# Fitting a nanobody to an acidic helix and a glycine loop

How does a binder grip a surface where carboxylates crowd around a few greasy side chains, and a neighbouring glycine loop offers only backbone? That is the problem at this site on ENM58_09580, a nucleoid-associated protein from an Armatimonadota bacterium. All structures and binding effects here are computed rather than measured, and may be mistaken.

Target: MRSLLQQLLMRKALHLQERIAELQKELEQTKVEGTAGGGVVKVIASASGEILEVKISKELLKPEELELLEDLVLVAVRDALAKAQEASASKWQTMLSELGIPTDLLFGGSPR

Starting nanobody: QVQLVESGGGLVQAGGSLRLSCAASGFTLSNSLMYWYRQAPGKEREWVAAIISLRNKLRYADSVKGRFTISRDNAKNTVYLQMNSLKPEDTAVYYCNVDDILPSGRIIDYWGQGTQVTVSA

Computed backbone of the complex, before any changes:
Amino acid sequence: MRSLLQQLLMRKALHLQERIAELQKELEQTKVEGTAGGGVVKVIASASGEILEVKISKELLKPEELELLEDLVLVAVRDALAKAQEASASKWQTMLSELGIPTDLLFGGSPR
Amino acid sequence: QVQLVESGGGLVQAGGSLRLSCAASGFTLSNSLMYWYRQAPGKEREWVAAIISLRNKLRYADSVKGRFTISRDNAKNTVYLQMNSLKPEDTAVYYCNVDDILPSGRIIDYWGQGTQVTVSA
Repeated sequence: MRSLLQQLLMRKALHLQERIAELQKELEQTKVEGTAGGGVVKVIASASGEILEVKISKELLKPEELELLEDLVLVAVRDALAKAQEASASKWQTMLSELGIPTDLLFGGSPR
Repeated sequence: QVQLVESGGGLVQAGGSLRLSCAASGFTLSNSLMYWYRQAPGKEREWVAAIISLRNKLRYADSVKGRFTISRDNAKNTVYLQMNSLKPEDTAVYYCNVDDILPSGRIIDYWGQGTQVTVSA
């Protein structure tokens, strides 16, 4: 027979696991956009860190400029991933705060 | 307030030279990526020159290689486009575009208002 304390801790653990699963789904559905070269390249990512789409404007860049395009894609991907990280951190902090978990101790003030 | 202001355009005869300036205020250019674009009447905006990455990698469109030089002066917070051996085909409004890279890797993109360059035959 499990103690009442063990049953309470199990119930709390299952609730946390459910909230984490819900948050991970929300992150997958949250999209951010990175850009470079004044919008010549746009990269769509999820807040979960998945690169979903790369859009390149042929009107602003000639095909013979491959090295420039490679550099712009790199910059746009970095921008998209930085924005995804910001969105993820914000949502994690909100979820932990709603559960009463001190977020400043977990993140140590390092973002900023 | 953040602003990019182009200057140095004007009317010049074919074979002549101009130097365009793009002065930034409200942020610093030291770690920015810098571009010059141009747009002729009735045409799409096209890329001309760039300073890419912290290594000061310079890139030019084929139509201007050997004639145009991009540079920056961090002390004056200004980017330049030296245009030599100008042709009537270079007639356009020239725009400065800057990607300011934040420590996170995030980009903030700025555009100037443009400066007119007219090259007469």

Numbering runs sequentially along each chain, not by an antibody scheme. Every edit is to the nanobody, and the starting design is the first lead.

## 1. Y35L, A50P, N97S

Problem: Y35 in CDR1 rests on target G37 and L72, A50 in CDR2 grazes target L68, and N97 in CDR3 hydrogen-bonds to target G38's backbone. Would one expect this variant to bind less well than the start?

Solution: Yes, much weaker binding is predicted, with no reliable pose. Shortening two loop-facing side chains may be responsible, though the edits cannot be separated.

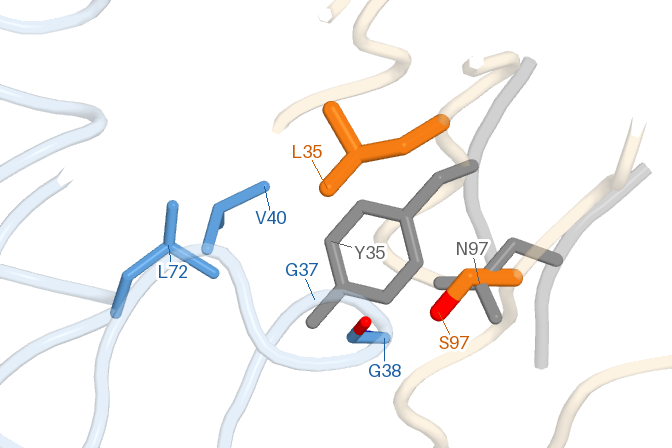
Y35L and N97S near target G37, G38, V40 and L72, with old side chains gray, new ones orange and target residues blue. These views use one predicted model apiece and draw its polar contacts as dashes; the text goes by what most predictions agree on, which may be fewer bonds.

## 2. D109S

Problem: D109 in CDR3 hydrogen-bonds to target G38's backbone. Would serine hurt the grip?

Solution: No, it is predicted to improve it, and this becomes the current lead. S109 only brushes G38, so the contacts don't explain the gain.

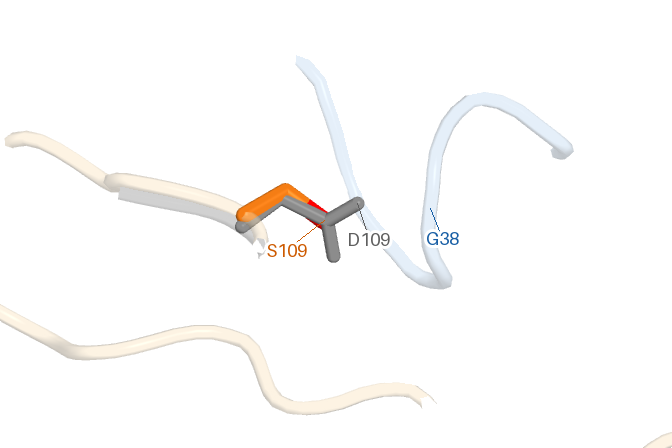
D109S beside target G38.

## 3. R106A

Problem: R106 in CDR3 forms a salt bridge with target E86 but presses against the likewise positive target K83. What should alanine do to binding?

Solution: Strengthen it, by prediction, so R106A joins the current lead. A106 still touches K83, and relief from repulsion plausibly outweighs the lost bridge.

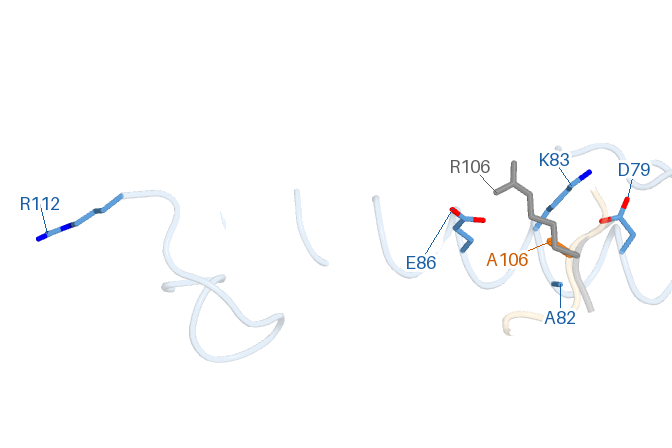
R106A near target D79, A82, K83 and E86.

## 4. G105P

Problem: G105 in CDR3 skims target R78, D79 and A82. Is the proline variant a worse binder?

Solution: Yes, far worse in the model, with no dependable placement. Proline's ring may forbid a backbone shape the loop needs.

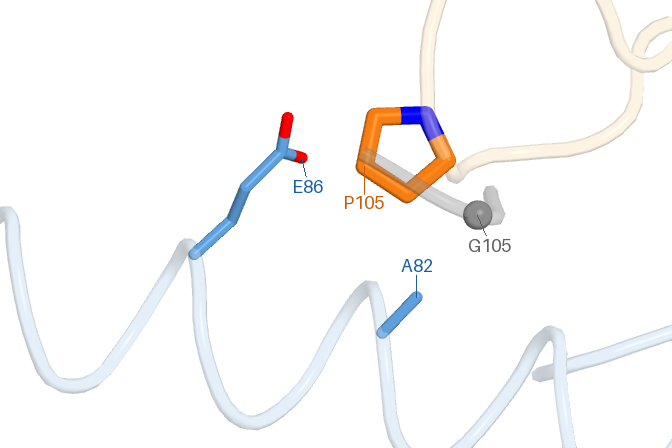
G105P near target A82 and E86.

## 5. N97R, A106P, I107F

Problem: In CDR3, N97 bonds to target G38 and A106 touches target K83. I107 lies on target D79, its backbone hydrogen-bonding to D79 and K83. Do these edits strengthen the hold?

Solution: No, predicted binding falls sharply and the pose becomes uncertain. Added bulk or a stiffened loop could each be the cause.

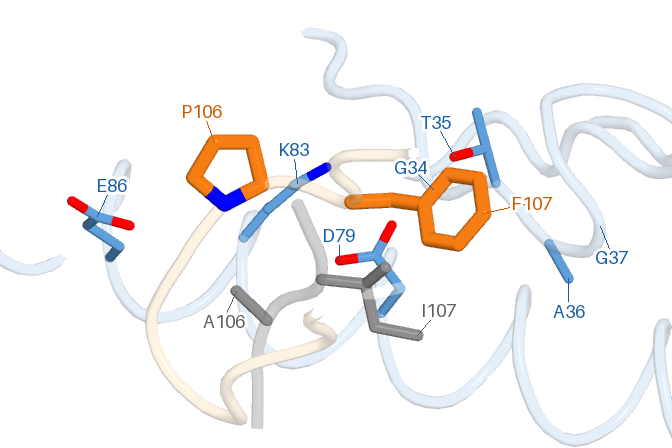
I107F and A106P, laid onto the earlier pose, near target G37, D79 and K83.

## 6. Y35R, R59K, S109D

Problem: Y35 covers target G37 and L72, R59 in CDR2 forms salt bridges with target E67 and D71, and S109 brushes target G38. Should we anticipate weaker binding?

Solution: Yes, the prediction is much weaker, without a trustworthy pose. S109D undoes an earlier gain, but the other edits may matter as much or more.

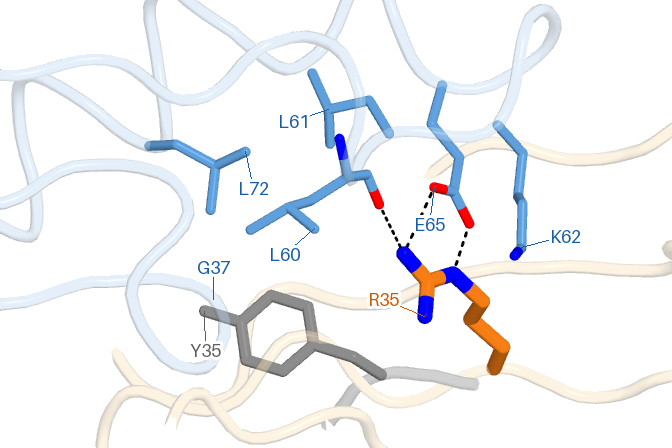
Y35R near target G37, E65 and L72.

## 7. Y35S

Problem: Would trading only Y35's ring, which sits on target G37 and L72, for serine loosen the grip?

Solution: Yes, greatly, according to the model. S35 makes no lasting contact, and the salt bridge from binder K57 to target D71 disappears too. Serine is probably too short to fill the space.

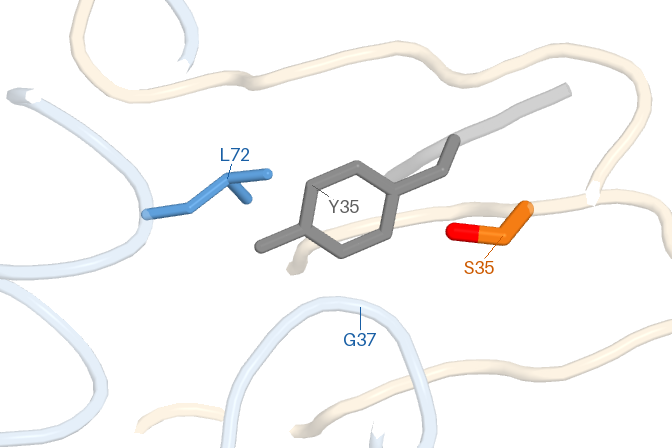
Y35S beside target G37 and L72.

## 8. L33A, R59M, G105T

Problem: L33 in CDR1 leans on target V75, R59 pairs with target E67 and D71, and G105 skims the helix around target D79. What would you expect from these edits?

Solution: Probably much weaker binding, as the model finds no convincing pose. Methionine cannot form R59's salt bridges, a plausible but unisolated cause.

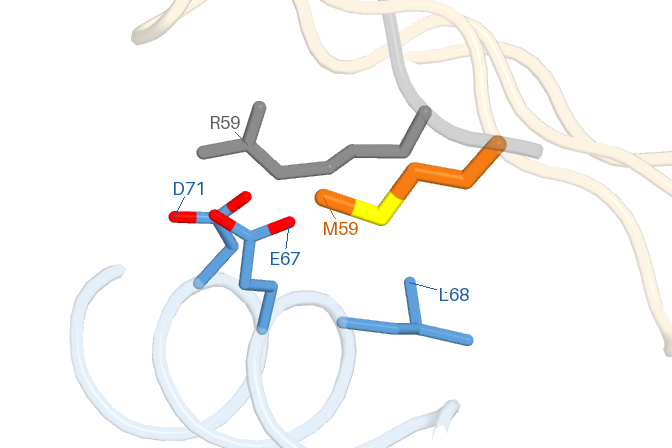
R59M near target E67, L68 and D71.

## 9. I52Y, K57Y, S104L

Problem: In CDR2, I52 rests against target D71 and K57 forms a salt bridge with it. S104 in CDR3 grazes target A82. Is this variant worse than the current lead?

Solution: Yes, it is predicted to be far worse, with its placement unresolved. Two tyrosines might crowd D71 while removing a charge partner.

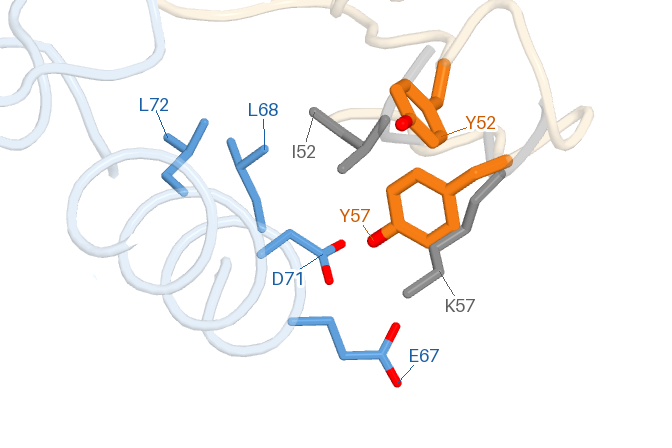
K57Y and I52Y, laid onto the earlier pose, near target E67, L68, D71 and L72.

## 10. A50P, S104N, G105T

Problem: A50 lightly touches target L68, S104 target A82, and G105 target R78, D79 and A82. Do larger residues tighten the hold?

Solution: No, predicted binding weakens. P50 settles on L68, N104 hydrogen-bonds to target E86, and T105 bonds to R78's backbone. However, target D71 loses its bridges to binder K57 and R59 while gaining one to binder R55. That reshuffling may cost more than the new contacts repay.

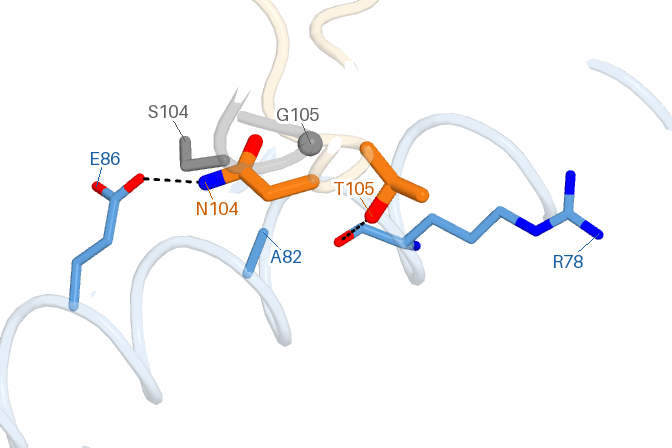
G105T and S104N near target R78, A82 and E86.

## 11. L33G, Y35Q, S109F

Problem: L33 contacts target V75, Y35 target G37 and L72, and S109, faintly, target G38. Would one expect poorer binding from this variant?

Solution: Yes, far poorer binding is computed, and no firm pose emerges. Given Y35S, losing the ring is a reasonable suspect.

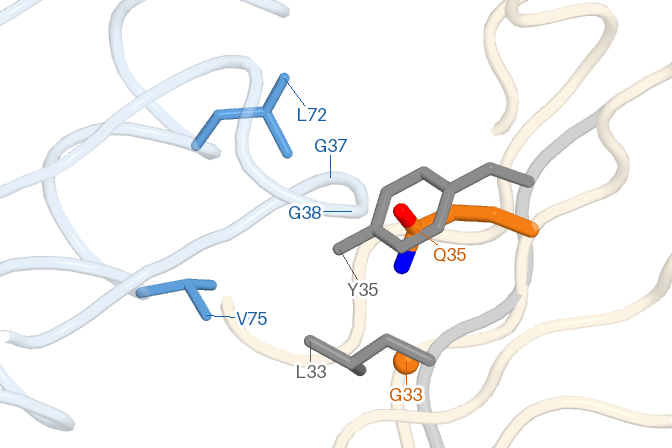
Y35Q and L33G near target G37, G38, L72 and V75.

## 12. I107K

Problem: I107 lies against the acidic target D79, with backbone bonds to it and target K83. Would lysine hurt the grip?

Solution: Yes, the predicted loss is large. K107 reaches target T35 and A36, hydrogen-bonding to T35, but forms no salt bridge with D79. The backbone bond to K83 goes, as does binder A106's contact there, suggesting that CDR3 shifts out of place.

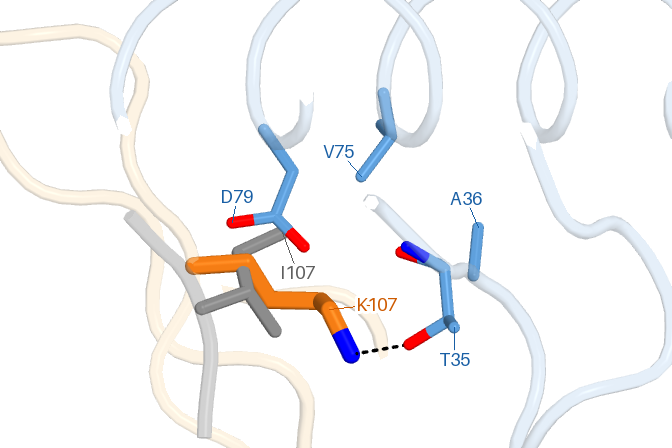
I107K near target T35, A36, V75 and D79.

## 13. Y35K

Problem: Y35 lies over target G37 and L72. What might lysine do here?

Solution: Probably weaken binding greatly, and the model cannot place the nanobody with confidence. Lysine has length but no flat face, and neither target residue offsets its charge.

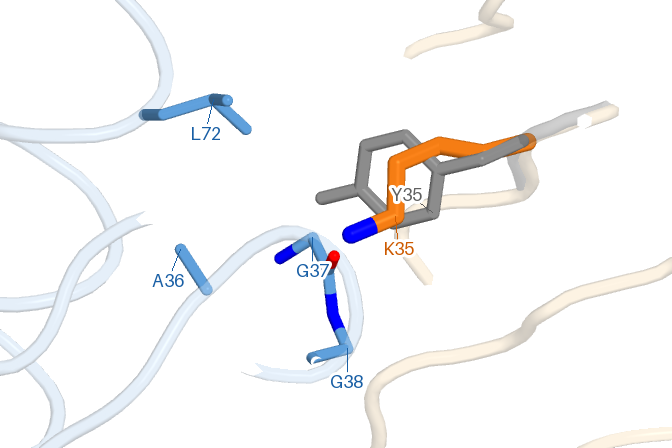
Y35K, laid onto the earlier pose, near target A36, G37, G38 and L72.

## 14. Y35R

Problem: Arginine has a planar tip. Is the nanobody worse when this edit alone replaces the ring on target G37 and L72?

Solution: Yes, far worse by prediction, again without a credible pose. This edit could account for variant 6 by itself. The spot seems to need a broad, uncharged surface.

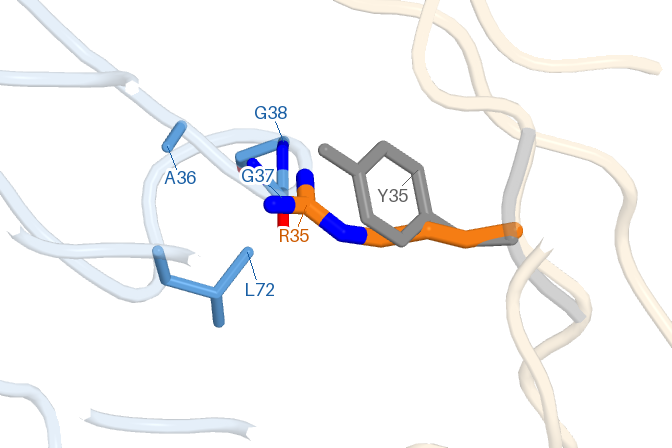
Y35R, laid onto the earlier pose, near target A36, G37, G38 and L72.

## 15. S32A, L33N, A106S

Problem: S32 in CDR1 has no regular target contact, L33 meets target V75, and A106 meets target K83. Do these edits strengthen binding?

Solution: No, predicted binding stays roughly level, and the current lead stands. A32 remains out of contact, N33 only grazes V75, and S106 still touches K83. Close contact with V75 looks dispensable.

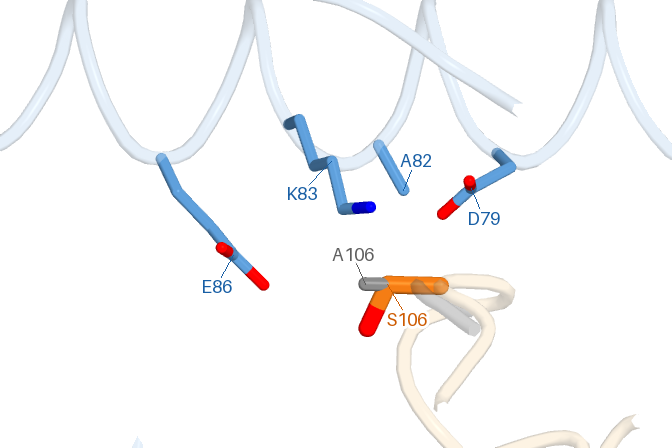
A106S near target D79, A82, K83 and E86.

## 16. L29I, L102G, S104T

Problem: L29 in CDR1 and L102 in CDR3 make no sustained target contact, while S104 grazes target A82. Should we anticipate weaker binding?

Solution: No, better binding is predicted, and all three edits enter the current lead. T104 nestles against target E86 and hydrogen-bonds to it. That may help, but I29 and G102, still out of contact, could act through loop shape.

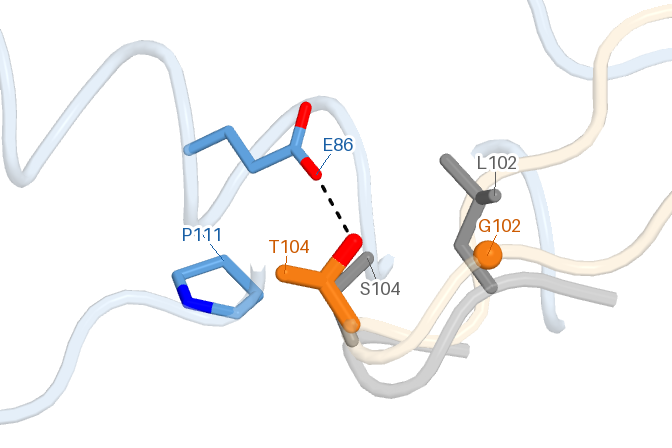
S104T and L102G with target E86 and P111.

## 17. L33E

Problem: L33 sits on the nonpolar target V75. Would glutamate hurt the grip?

Solution: No, predicted binding holds about steady, and the edit is not kept. E33 still touches V75. Binder L54 gains contacts with target L74, V75 and R78, perhaps offsetting losses that include binder K57's bridge to target D71.

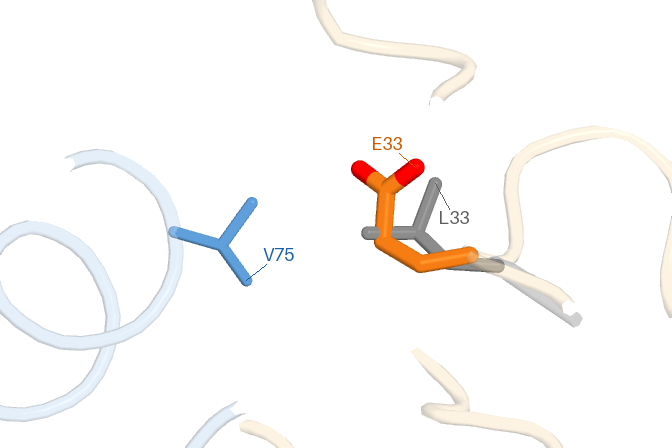
L33E beside target V75.

## 18. D99E

Problem: D99 in CDR3 hydrogen-bonds to target G37's backbone. What would one extra methylene do?

Solution: Weaken binding greatly, the model predicts. E99 touches target A36 and bonds to the backbone of target G37 and G38, so the contacts don't explain the drop. The longer chain may be strained.

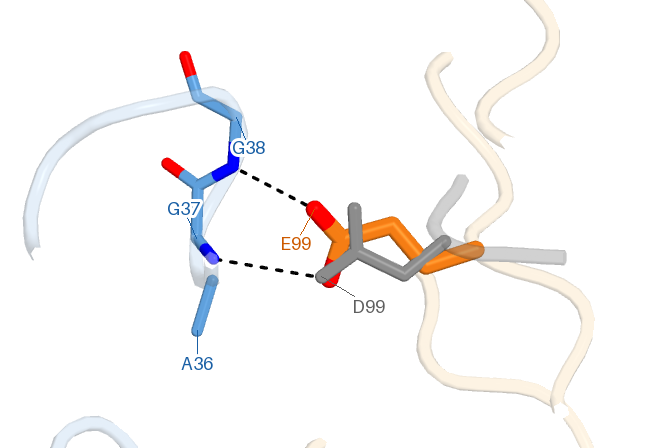
D99E near target A36, G37 and G38.

## 19. L33S, D99S, T104I

Problem: L33 touches target V75, while D99 and T104 hydrogen-bond to target G37 and E86 respectively. Is this variant a worse binder?

Solution: Yes, much worse in the prediction, with no settled pose. Since position 33 tolerates other polar residues, suspicion falls on the other two edits.

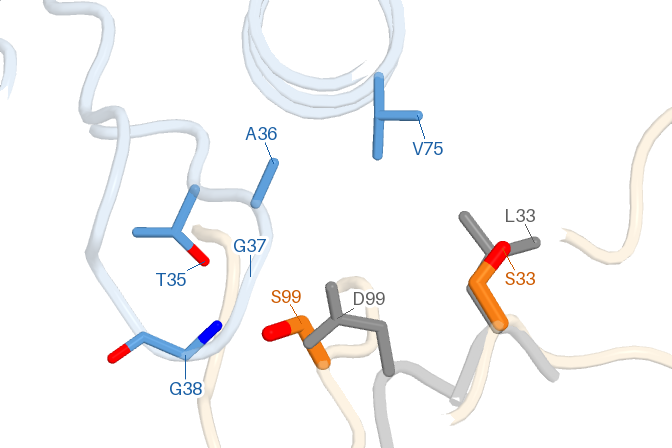
D99S and L33S, laid onto the earlier pose, near target G37, G38 and V75.

## What this target wants

The best design is variant 16, carrying L29I, L102G, S104T, R106A and D109S. It is predicted to bind far better than the start, with moderate confidence in the interface.

Final nanobody: QVQLVESGGGLVQAGGSLRLSCAASGFTISNSLMYWYRQAPGKEREWVAAIISLRNKLRYADSVKGRFTISRDNAKNTVYLQMNSLKPEDTAVYYCNVDDIGPTGAIISYWGQGTQVTVSA

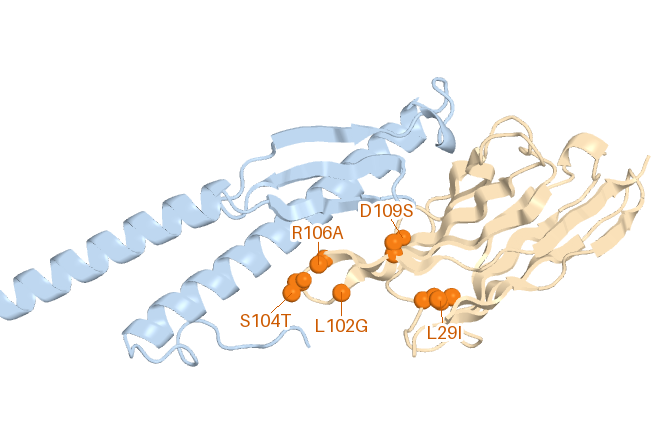
The final complex, with the target pale blue, the binder pale orange and changed side chains as orange spheres.

At the target's glycine loop, the predictions favor tyrosine at binder position 35, aspartate at 99 and serine over aspartate at 109. Binder N97 and framework Y37 add backbone-directed hydrogen bonds, though neither is tested alone.

Along the target's helical surface, the favored design keeps positive K57 and R59 facing target D71, with R59 also reaching target E67, and framework W47 on target L68. Its CDR3 offers threonine at 104 to target E86, a small neutral residue at 106 to target K83, and isoleucine at 107 to target D79. Binder position 33 is comparatively forgiving.

The predictions argue against replacing Y35, lengthening D99, putting proline at 105, or placing positive charge at 106 or 107. They also warn against chasing extra hydrogen bonds, since several variants gain them and still lose ground.